# Fitting a minibinder to bacterial spermidine synthase

A tyrosine on a helix of bacterial spermidine synthase overlooks the strand where a 78-residue minibinder docks, backbone to backbone.

Target sequence: MKKSFDHVLTESGFTILNFMEHFFQPQGYTAIWLLGESHFALHTFPEENKTYIELSSCNEQMYDLFIKLIKLPVLKES

Starting binder: QIDWSGLRPAEVPARLLAMAGLDPRAYRGARALLVIVIDRRDGRPRVYEFRFRRDPADPDRWINEDGETYEEVLERLR

Folding the sequences together gives this model.
Amino acid sequence: MKKSFDHVLTESGFTILNFMEHFFQPQGYTAIWLLGESHFALHTFPEENKTYIELSSCNEQMYDLFIKLIKLPVLKES
Amino acid sequence: QIDWSGLRPAEVPARLLAMAGLDPRAYRGARALLVIVIDRRDGRPRVYEFRFRRDPADPDRWINEDGETYEEVLERLR
């Protein structure tokens, strides 16, 4: 999972500065990538049957490419 | 020390960066915020895309094209 998102972020033009993650008990997962001037975050809430993905960027053009590339990893997890 | 309990999706990026000791001003370089919510409550994934920009009157706030905040939009999705 992390490797797929690292790839997507890099191909979208983001520079990854740092990464952190946390596994909630009994369930749930949060990960944050610190990027050059932005962030990418993944939050899963299995108890609500929801996953949240957040990406900030310098401009909308960067996240349009991100949206194109991210669909494969996200859909594979369903 | 990060307290993950009770955090809402809208609160996580800025609070996690601050709690991890990362520079919040690096985060301020971002001008666009994309949120993707994958909702599986009906047994089939439904994908929502929300796009926000910083509020010119309060750059710590993210608002959509209609002037609604990130928090207001995600709350309606619940």

Every structure and binding verdict here comes from computation rather than measurement. Each candidate is made from and compared with the current lead, initially the starting binder. Changes always refer to binder residues.

## Around the paired strands

Is the candidate with L16V and R51Y a better binder than the current lead?

Prediction: No, they are on par. Valine keeps the contact with target I32. Position 51 trades a salt bridge to target D64 for packing against the tyrosine, Y63. Neither change is kept.

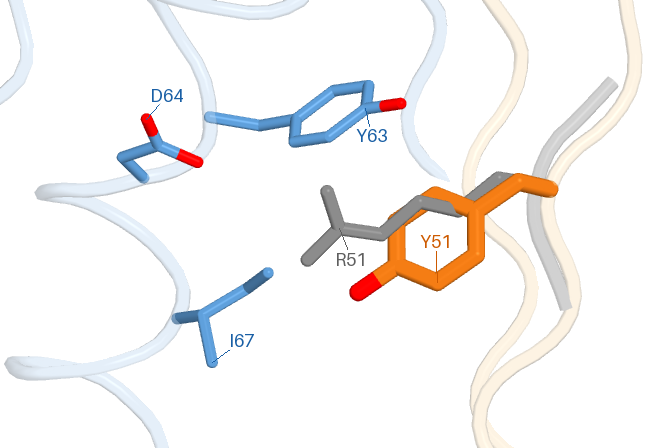
R51Y near target Y63, D64 and I67, with the old side chain gray, the new orange and target residues blue. Throughout, dashed lines are the polar contacts of just the one model drawn; some don't hold up in repeat predictions, and the text doesn't count them.

Do L22I and R40S damage the interface?

Prediction: No, binding likely holds. Isoleucine still meets target L34. Serine loses arginine's contact with target S78 but retains the backbone hydrogen bond to N49, which needs no long side chain. The current lead stays.

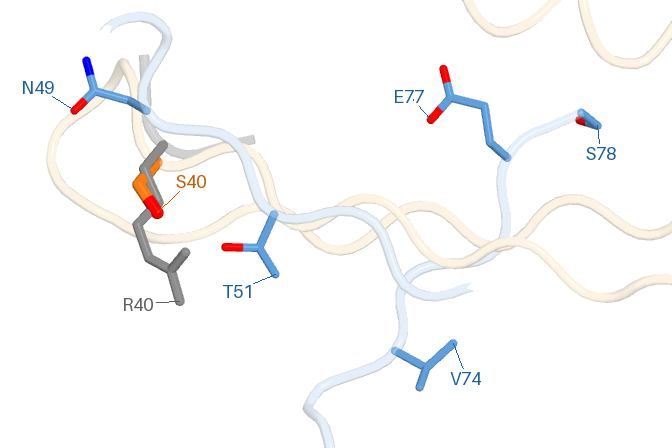
R40S near target N49, E77 and S78.

Do L22V and I38L strengthen binding?

Prediction: No, it stays about the same. Even valine reaches target L34 from position 22. Leucine at 38 loses target V74 but preserves the backbone bond to T51. Both are set aside.

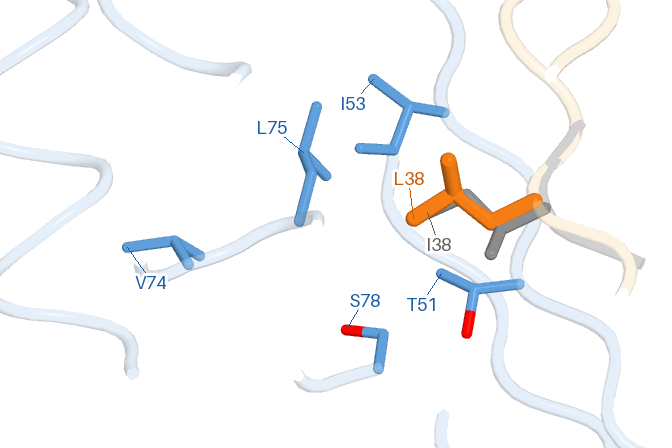
I38L near target T51, V74 and L75.

Do I38P and R41S make a better binder?

Prediction: No, a far poorer one, and it is dropped. The candidate cannot be placed reliably on the target. Proline lacks an amide hydrogen and probably disrupts pairing with target T51, though the effect of replacing R41, formerly near the like-charged target K50, is not isolated.

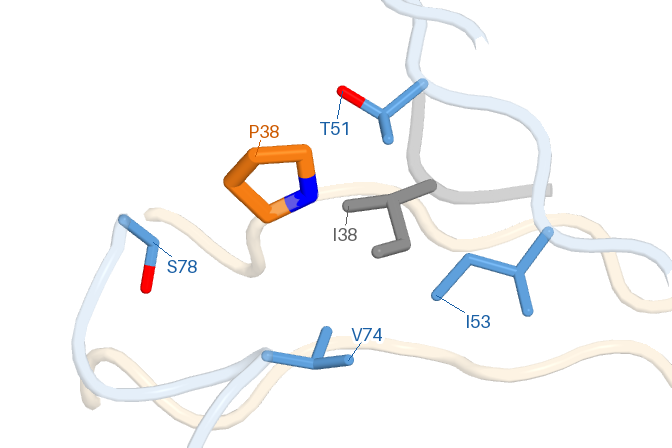
I38P laid onto the earlier design's pose, near target T51, I53 and V74.

Is the interface harmed by Y27P and I36A?

Prediction: No, binding likely holds. Position 27 loses touch with target H39, while alanine at 36 keeps its backbone bond to target I53 and rests against that residue. Neither change carries forward.

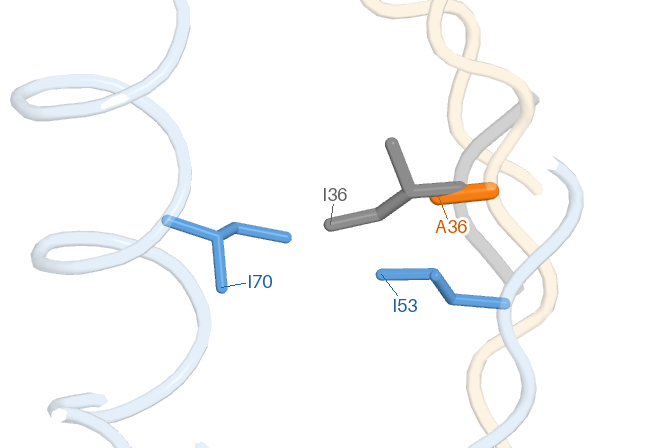
I36A beside target I53 and I70.

## The target's helix and sheet face

Is binding stronger with V12R and A32R?

Prediction: Yes, and this candidate becomes the current lead. R32 retains alanine's contacts with target S57 and Y63 and adds a salt bridge to E60. Position 12 leaves target H43 without finding a steady partner. The new charge pair is the likelier cause, although both changes arrive together.

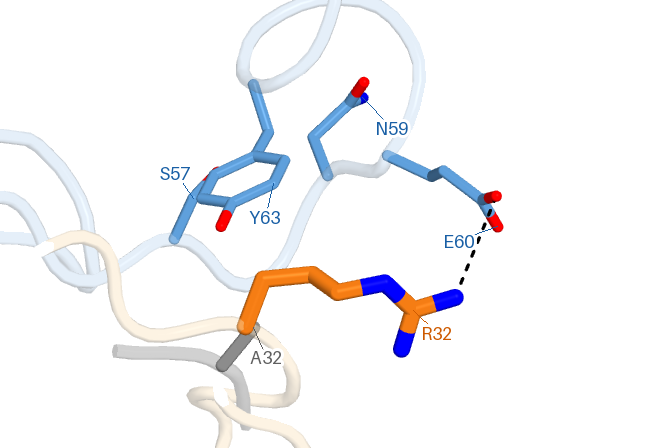
A32R among target S57, E60 and Y63.

Does the candidate with L7E and Y27F outperform the current lead?

Prediction: No, they are level, so the lead stays. Position 7 has no lasting target contact either way. Y27 also lacks one in this lead, whereas phenylalanine lies against target L34, E37, S38 and H39. The contacts do not explain why this brings no gain.

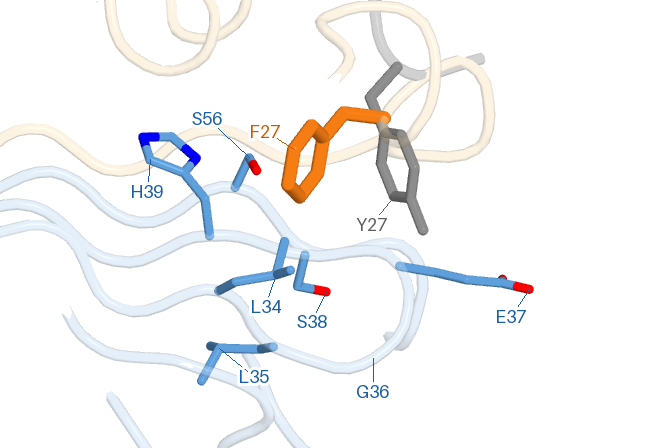
Y27F beside target L34, E37, S38 and H39.

Do R32E and I36A damage the interface?

Prediction: Yes, binding likely suffers, and both are discarded. Glutamate replaces the salt bridge to target E60 with a like-charge encounter, while alanine loses target V74. Since I36A was tolerated earlier, repulsion is the more plausible cause.

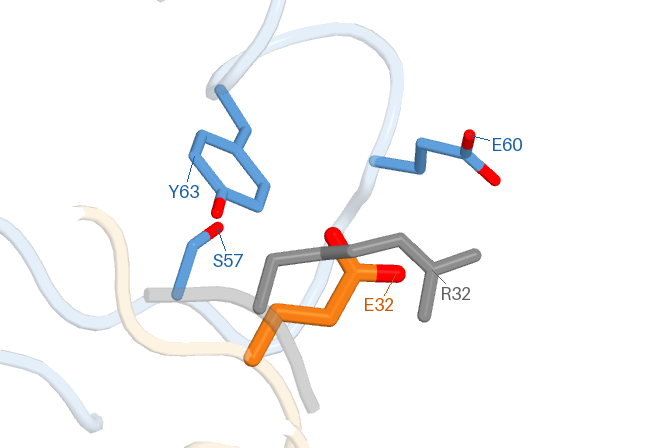
R32E near target S57, E60 and Y63.

Do I38L and L77A tighten binding?

Prediction: No, it is little changed. Position 38 exchanges target V74 and S78 for L75 while staying paired with T51. Position 77 bonds to target K50 through its backbone, which alanine also supplies. Neither is adopted.

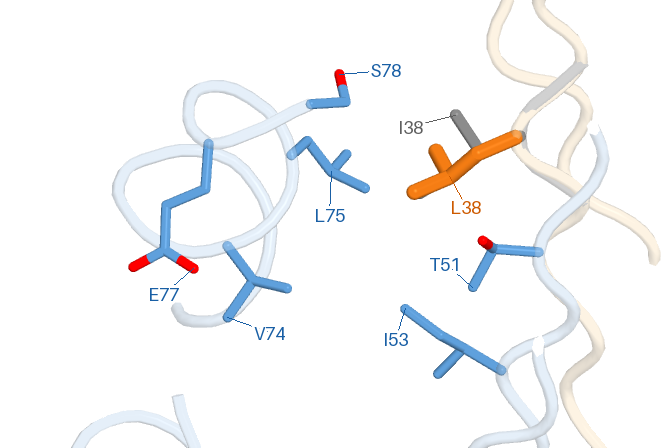
I38L among target T51, V74, L75 and S78.

Is the E49W and F52E candidate the better binder?

Prediction: No, it is poorer and is dropped. E49 only grazes target I67, whereas bulky tryptophan presses against I70 and L72. Position 52 skims target Y63 either way. The binder shifts, and R32 loses its bonds to target S57 and E60, which may explain the decline. Either change could drive that shift.

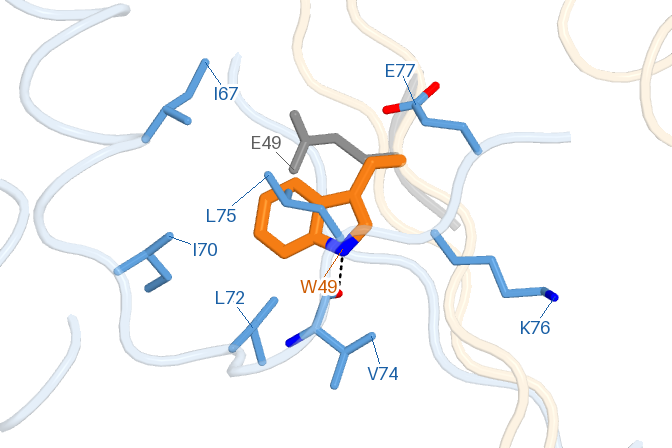
E49W near target I67, I70 and L72.

## The binder's first helix and nearby loops

Do P13L and L16A impair the interface?

Prediction: No, binding likely holds. Leucine at 13 adds target I32 and H39 to proline's contact with H43. Position 16 only brushes the target before and after, and binder W4 loses target H22. Gains and losses may cancel, and the current lead stays.

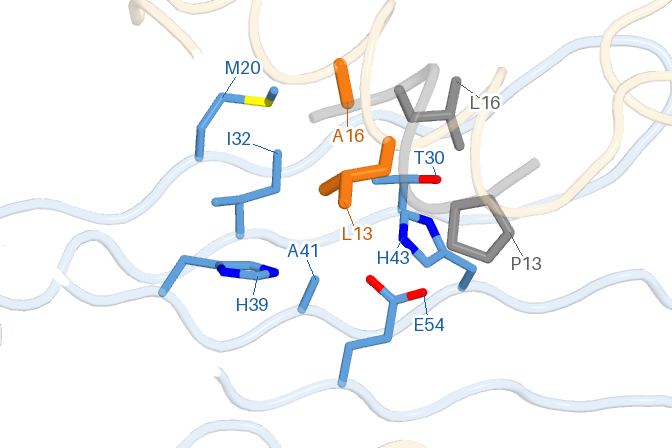
P13L and L16A near target M20, I32, H39 and H43.

Do I2Y and R8V strengthen binding?

Prediction: No, it stays about the same. Neither position holds a steady target contact before or after, which probably explains the indifference. Neither change is kept.

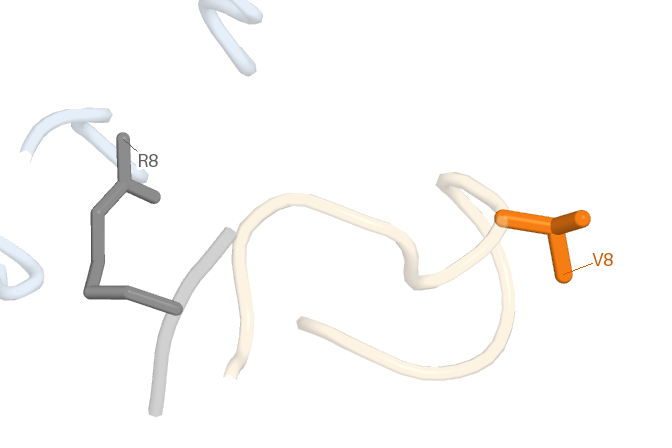
R8V, with the old binder laid onto the new pose and no target residue close enough to draw.

Do P13L and Y27F make a better binder?

Prediction: Yes, a far better one, which becomes the current lead. Position 13 moves from target H43 to I32 and H39, while F27 gains L34, E37, S38 and H39. Binder R8 also forms a salt bridge to target E48 and a hydrogen bond to Y52. Neither change brought a gain with its earlier partner, so the two hydrophobic side chains may cooperate around target H39.

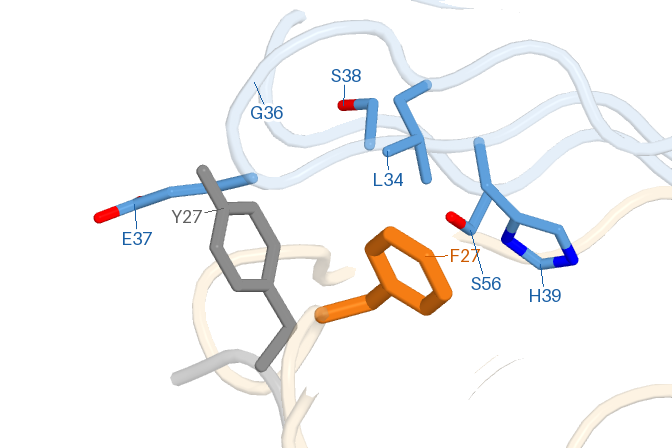
Y27F against target L34, E37, S38 and H39.

Is the interface harmed by A20W and P45H?

Prediction: No, binding likely holds. Alanine scarcely reaches target M20, whereas tryptophan covers it along with N18, F19, I32 and L34. Position 45 keeps target S78. Binder I36, I38 and R40 each lose a contact, perhaps offsetting the added packing. The current lead stays.

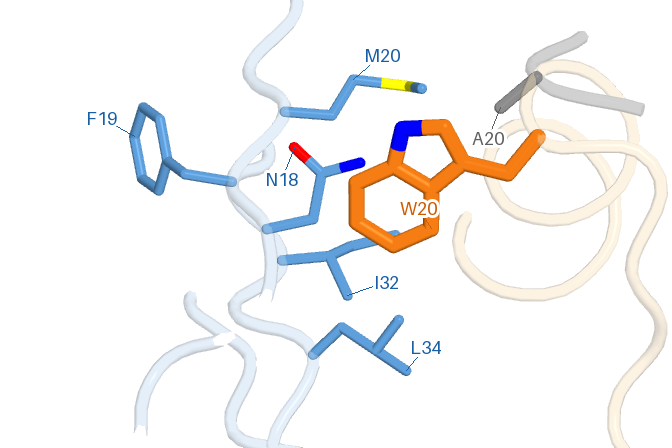
A20W near target N18, F19, M20, I32 and L34.

Is binding stronger with R12L and I36A?

Prediction: No, it is much weaker, and both are discarded. In this lead, R12 lies against target F24 and F45 and hydrogen-bonds to T30 and the backbones of Y29 and T44. Leucine keeps the packing but cannot make those bonds. Alanine at 36 loses target I70 and V74, so both changes may contribute.

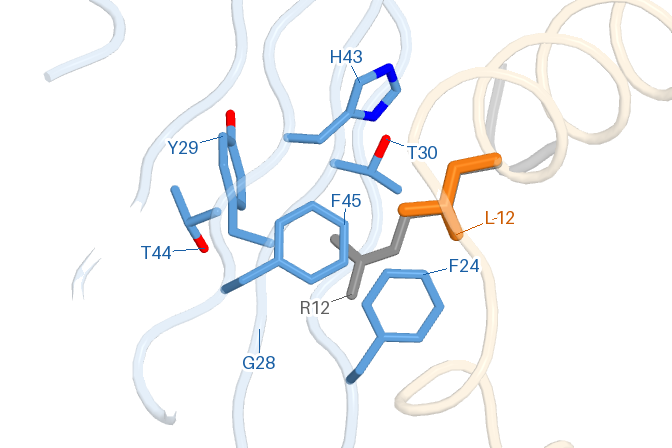
R12L among target F24, Y29, T30, T44 and F45.

Does the candidate with S5P and R12M outperform the current lead?

Prediction: No, it binds less well and is dropped. Position 5 has no steady partner either way. Methionine fits against target F24, Y29, T30 and F45 without arginine's hydrogen bonds, and binder R8 loses its bonds to target E48 and Y52. This again suggests that position 12 needs more than packing.

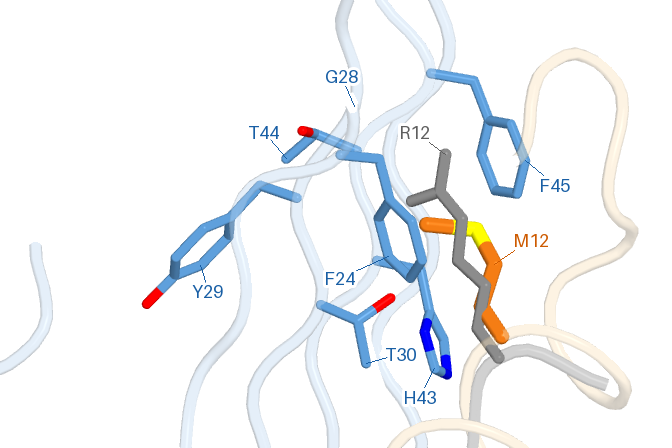
R12M among target F24, Y29, T30 and F45.

Do F27P and Y70P damage the interface?

Prediction: Yes, binding likely suffers greatly, and neither is kept. Proline at 27 loses target L34 but retains E37, S38 and H39. At 70, it removes the hydrogen bond and packing with target E54 and may distort the binder's second helix. An earlier lead tolerated proline at 27, but either change could matter here.

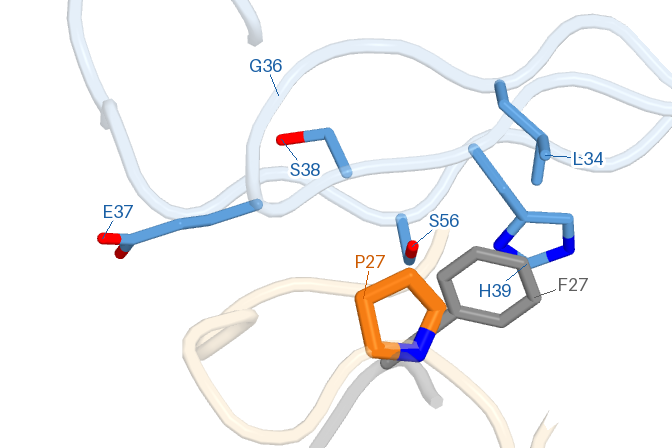
F27P near target L34, E37, S38 and H39.

## The whole interface

The best design carries V12R, P13L, Y27F and A32R, and is predicted to bind far better than the start.

Final binder: QIDWSGLRPAERLARLLAMAGLDPRAFRGARRLLVIVIDRRDGRPRVYEFRFRRDPADPDRWINEDGETYEEVLERLR

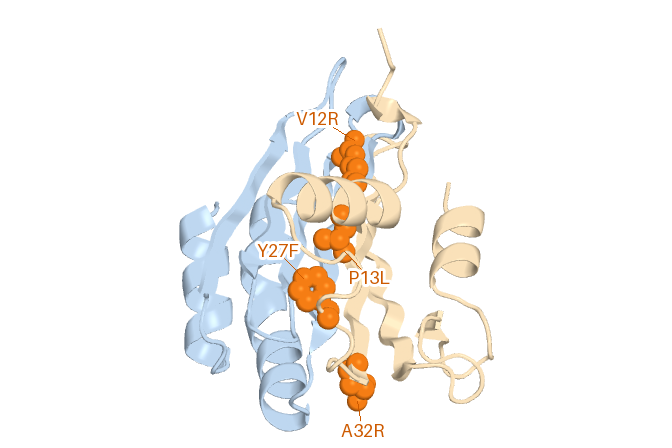
The final complex, with the target pale blue, the binder pale orange and side chains that differ from the start as orange spheres.

The predictions favor unbroken backbone pairing of binder positions 31 to 40 with target N49 to S57, with hydrophobic side chains at 34, 36 and 38 facing the target's helical surface. They favor arginine at 32 opposite target E60, and leucine at 13 together with phenylalanine at 27 around target H39. With that pair present, arginine at 12 appears to supply hydrogen bonds that hydrophobic replacements cannot, while binder Y70 holds target E54.

They disfavor candidates with proline at 38 or 70, a negative charge at 32, or E49W combined with F52E, though no change is tested alone. Extra packing, as at position 20, does not by itself ensure stronger predicted binding.